User: What is the target?

Expert: It is a Phd/YefM family antitoxin from a type II toxin-antitoxin system of Thalassovita, possibly just one domain.

User: Here are the sequences, with a 94-residue minibinder as the starting baseline.

Target: MLENGVLPSSYLRTNLADVLNSVRYAQRRYLITRGSQPVAALVLPHELDVVEELVRKSPAQKEYEYMARMEAWRRASVVARAG

Binder: SDDDELSLTLTLYDSDGNELDRVTITEDNLTGIDFDTDGVDDGVIIEIEFNGPDDDGDSKAALVVYDLDALDELLDIFVDRFNDLVAEFEADSS

Where is the site?

Expert: It spans the target's helical residues from S9 to Y25, strand residues R34 and V39 to V43, and nearby P45 and L48. Every structure and binding effect here is a model's prediction, untested by any assay.

User: What happens with the binder swaps E47D and E73F?

Expert: They bring a large predicted loss, with no reliable placement. Strand residue E47 only grazes target P45, but helix residue E73 hydrogen-bonds to target S9 and forms a salt bridge with R34. Phenylalanine can do neither, a likely cause.

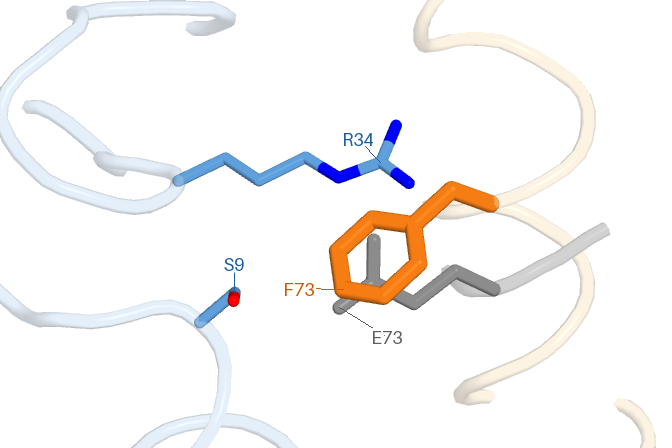
E73F near target S9 and R34, with the old side chain gray, the new orange and target residues blue. These views use one predicted model apiece and draw its polar contacts as dashes; some don't hold up in repeat predictions, and the text doesn't count them.

User: And D58S with F78H?

Expert: This design scores far below the baseline, its position uncertain. Loop residue D58 hardly meets target R24, whereas helix residue F78 rests on target L16 and L20. Polar histidine probably suits those leucines poorly.

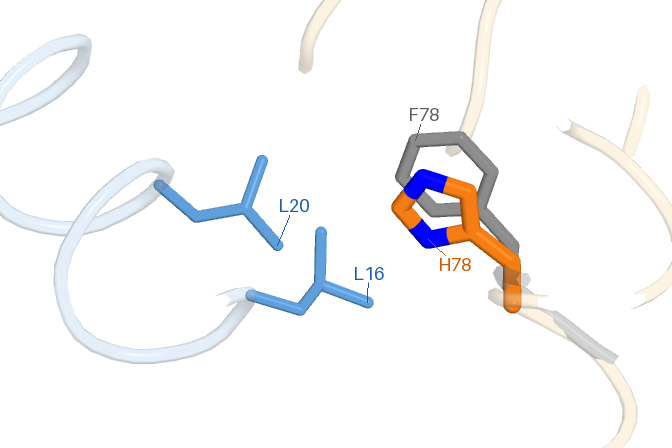
F78H beside target L16 and L20.

User: What about S15E and D42R, both in loops?

Expert: The prediction is about level, so the baseline stays. E15 gains contact with target V55, R42 loses a faint touch on target Y66, and binder D56 pairs with target R24, all without evident benefit.

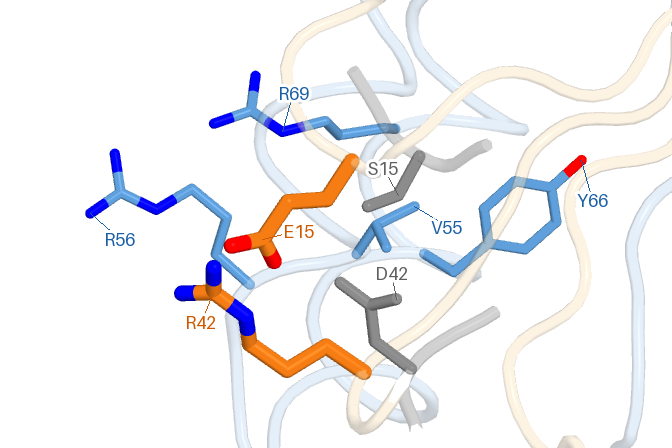
S15E and D42R with target V55, R56, Y66 and R69.

User: How do Y66F, E73N and L74S fare?

Expert: They are predicted to bind far worse, with no dependable pose. The binder's loop residue Y66 grips target V39 through its backbone, which phenylalanine could preserve. Losing E73's charge, or helix residue L74's hydrophobic bulk near target I32, seems likelier to matter.

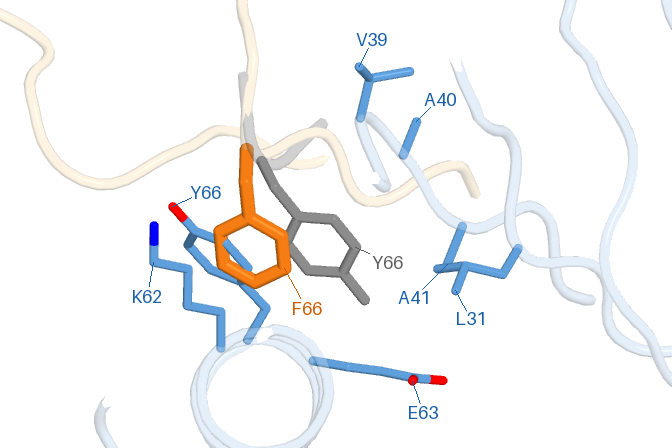
Y66F near target V39, A40 and A41.

User: And D55T, D58E and A62V?

Expert: There is little predicted change. In the loop, T55 loses a faint contact with target R24, while E58 makes a backbone hydrogen bond to it. Strand residue 62 keeps its backbone bond to target V43, as expected of strand-friendly valine.

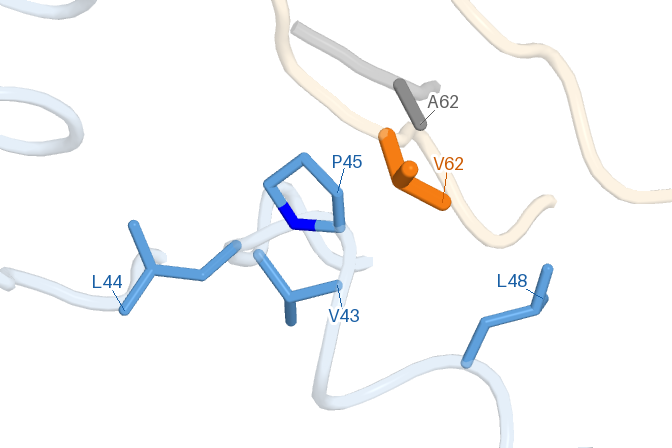
A62V beside target V43, P45 and L48.

User: What do D16Q, E47W and L63F do?

Expert: They score below the baseline. Loop position 16 stays clear, W47 reaches target L48, and strand residue F63 adds target L12 and I32 to leucine's A40 and L42. However, the binder shifts and its F78 leaves target L20, so the extra bulk may displace useful packing.

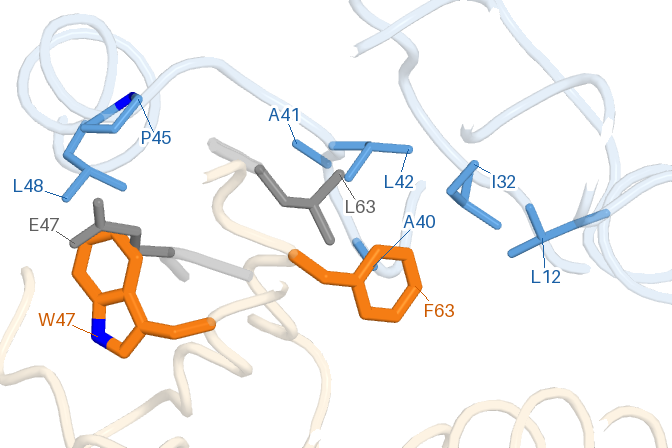
L63F and E47W among target L12, I32, L42 and L48.

User: What about I45L with L74T?

Expert: The predicted loss is large, and the pose unresolved. Strand residue I45 has no lasting target contact, and L74 only brushes target I32, V39 and A40. Contacts explain little, though a second polar replacement at 74 suggests leucine may support the fold.

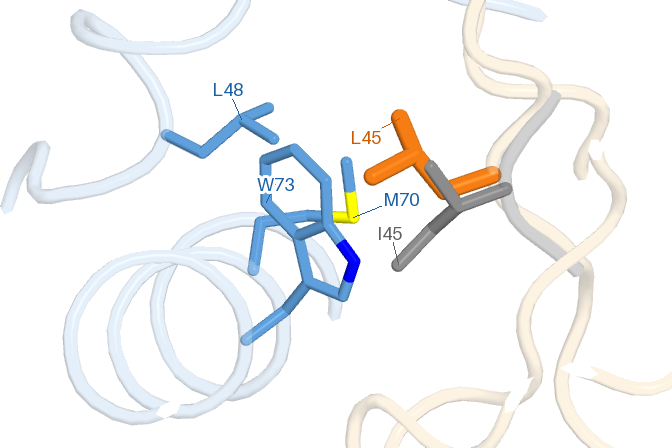
I45L near target L48, M70 and W73.

User: And V64P, V65F and Y66T?

Expert: This design scores far lower and finds no convincing position. These residues run along the target's strand, where binder V64 bonds backbone to backbone with target A41. Proline lacks the amide hydrogen for such pairing, making it the leading suspect.

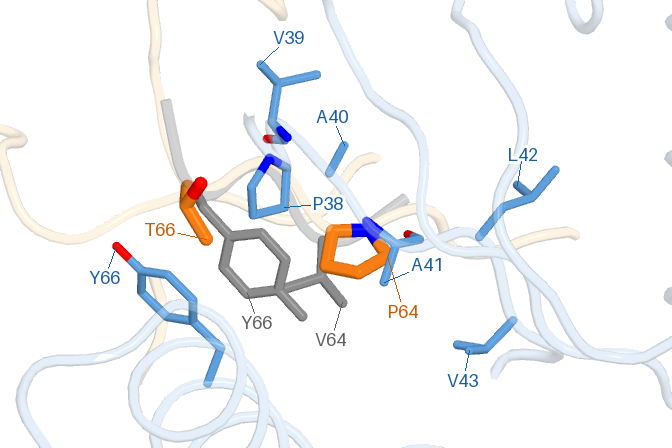
Y66T and V64P along target V39 to V43.

User: How about S15R, A62K and L63A?

Expert: Binding is predicted to be much worse, with no settled pose. S15 lies clear of the target, but lysine brings charge where A62 meets target P45 and L48, and alanine shortens L63's reach toward target A40 and L42. Either could spoil hydrophobic packing.

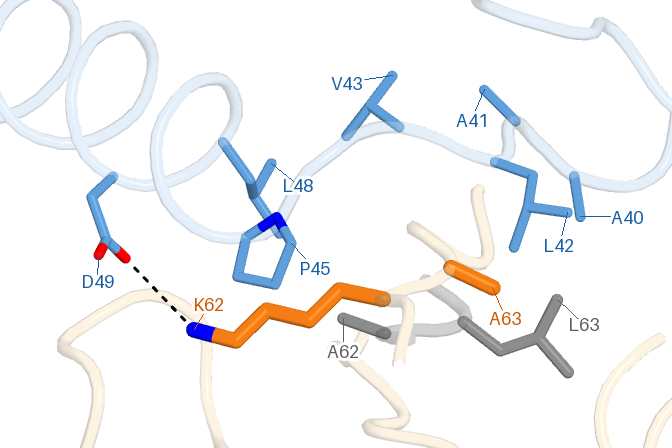
A62K and L63A near target A40, L42, P45 and L48.

User: And K60E with A70L?

Expert: They give a large predicted loss and no trustworthy placement. Loop residue K60 merely skims target L44 and P45. Helix residue A70 fits against target R34 and V39, where leucine may be too big, although the charge reversal could contribute.

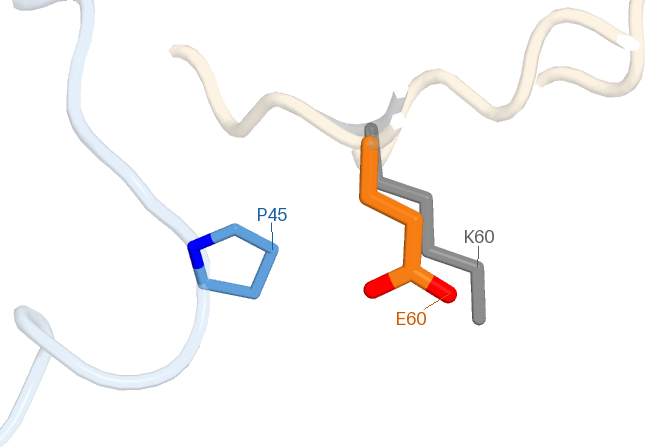
K60E near target P45.

User: What about G43P and I77L?

Expert: The pair scores far below the baseline, without a reliable pose. Helix residue I77 nestles against target L12, R13 and L16, and leucine branches differently. Loop residue G43 scarcely touches the target, but proline might strain the backbone there.

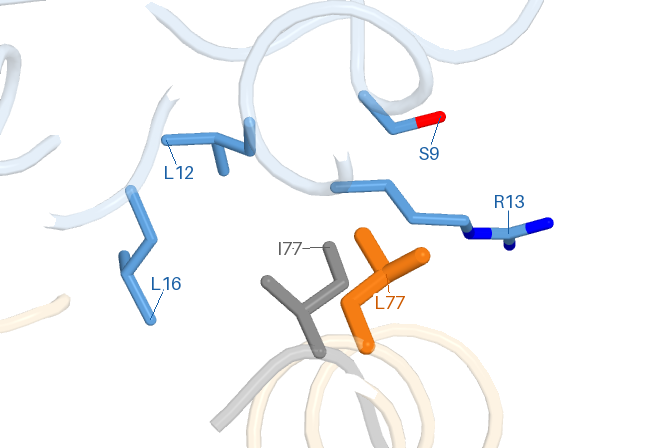
I77L among target S9, L12, R13 and L16.

User: And F50N with E73D?

Expert: These are predicted to bind far worse, leaving the pose uncertain. Asparagine removes the strand ring that covers target L20. Aspartate keeps E73's charge but may fall short of target S9 and R34.

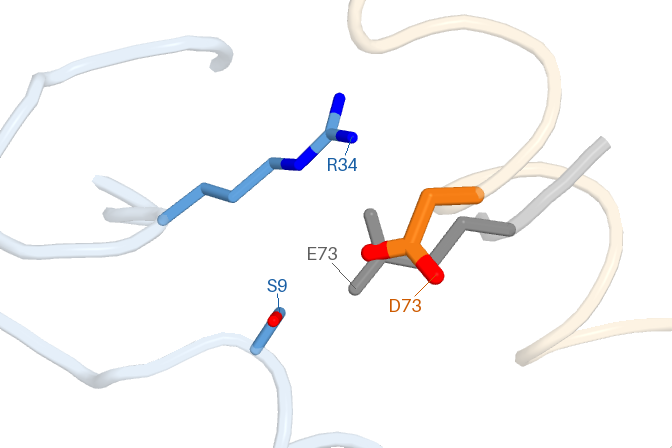
E73D near target S9 and R34.

User: How do V65W, Y66F and D67I do?

Expert: The outcome is a large predicted loss, with no clear placement. V65 lightly touches the target's strand, and binder Y66 and D67 both make backbone bonds to target V39. Bulky tryptophan or hydrophobic isoleucine might distort this strand end and loop.

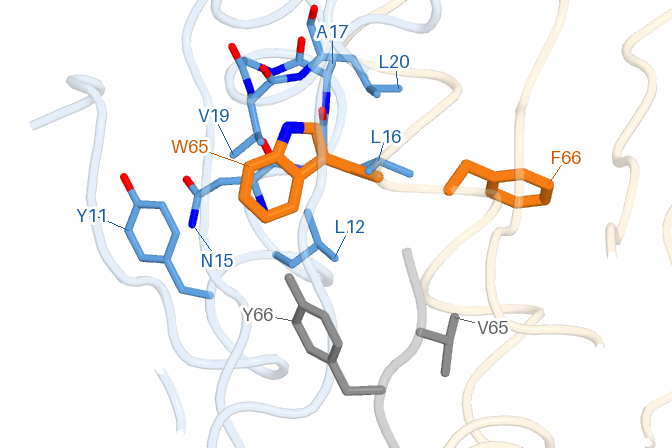
Y66F and V65W with target L12, L16 and L20.

User: What about D3E and A61V?

Expert: They give a predicted gain and become the baseline. Loop position 3 remains away from the target. On the strand, A61 only grazes the surface, whereas valine packs against target L20, R24 and L42, probably filling spare hydrophobic space.

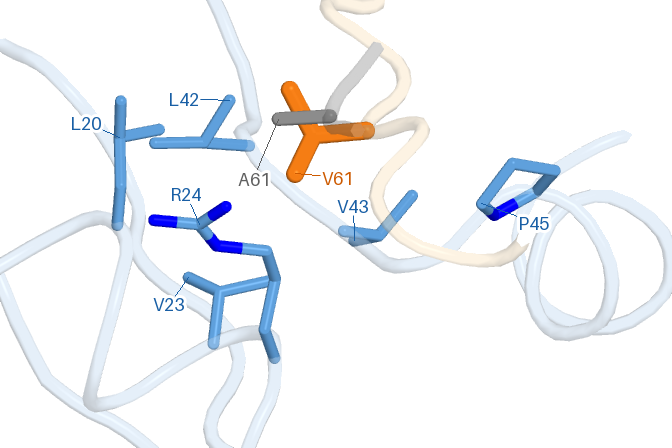
A61V among target L20, V23, R24 and L42.

User: And G43Y, S59P and R81Y?

Expert: This design scores above the baseline and replaces it. Helix residue Y81 extends arginine's contact with target L16 to A17 and L20, a nonpolar patch suited to a ring. In the loop, P59 turns a faint touch into packing on target R24 and Y25 plus a backbone bond to R24, while binder D58 gains a hydrogen bond to Y25. Y43 hardly touches the target. No swap can be credited alone.

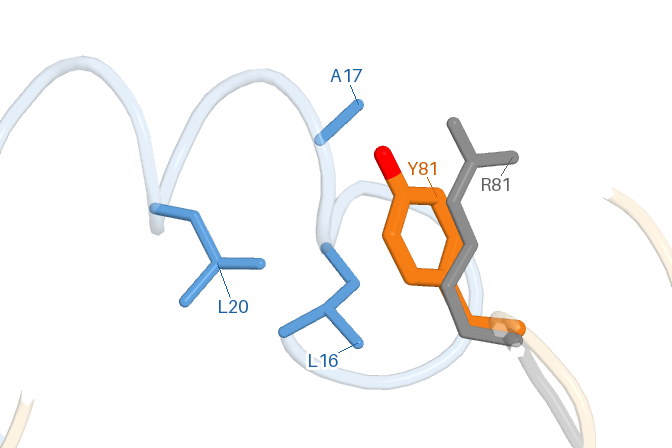
R81Y beside target L16, A17 and L20.

User: What do L30E, D34T and A62V add?

Expert: The predicted result is much the same, and the baseline stands. Loop positions 30 and 34 stay off the interface. V62 keeps alanine's contacts and adds packing on target V43, apparently to little effect.

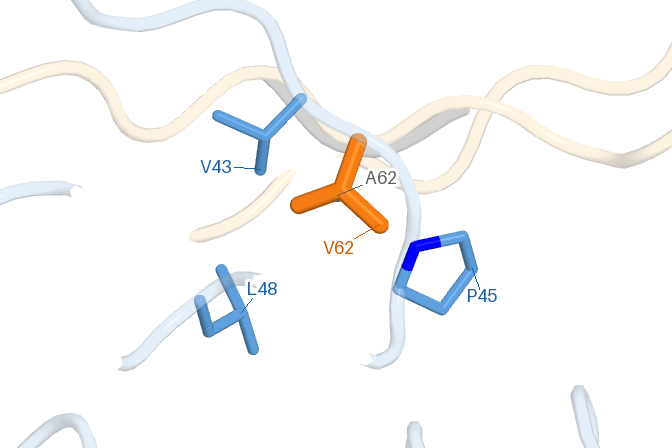
A62V with target V43, P45 and L48.

User: And D58E, K60P and A62V?

Expert: They score about level and are not kept. E58 retains aspartate's bonds to target R24 and Y25, and P60 settles on target P45. V62 trades target L48 for packing on V43, and binder D69 loses its bond to target R34, so the changes may cancel.

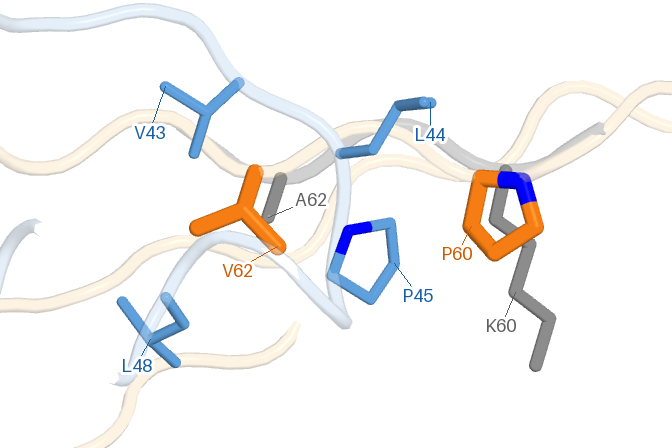
A62V and K60P near target V43, P45 and L48.

User: Which design is best overall?

Expert: The one carrying D3E, G43Y, S59P, A61V and R81Y scores far above the start, with a confidently predicted interface.

Its sequence is: SDEDELSLTLTLYDSDGNELDRVTITEDNLTGIDFDTDGVDDYVIIEIEFNGPDDDGDPKVALVVYDLDALDELLDIFVDYFNDLVAEFEADSS

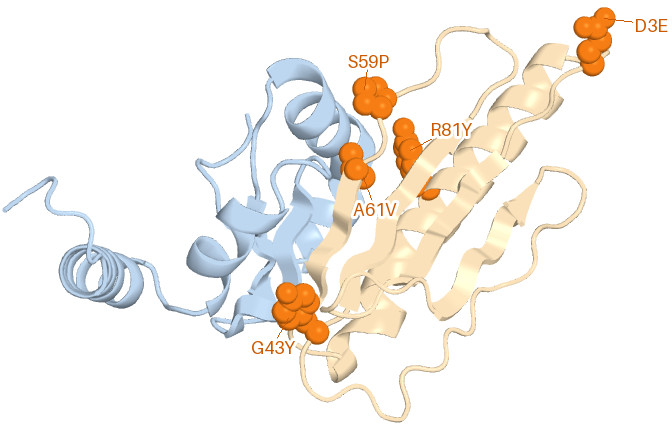
The final complex, with the target pale blue, the binder pale orange and changed side chains as orange spheres.

User: What does this target want from a binder?

Expert: The predictions favor backbone pairing from binder positions 62, 64, 66 and 67 to target V43, A41 and V39, with alanine or valine at 62 and leucine at 63. They favor hydrophobic cover for target L12, L16, L20 and L42 from binder F50, V61, I77, F78 and Y81, and a small residue at 70. Binder P59 packs against target R24 and Y25, while acidic residues meet the target's arginines: aspartate or glutamate at 58 for R24, E73 for R34 and D80 for R13.

Since the swaps come in groups, each warning is an inference. The predictions argue against proline in the pairing strand, extra bulk at 63, 65 or 70, polar residues at 50, 74 or 78, lysine at 62, and shortening or neutralizing E73.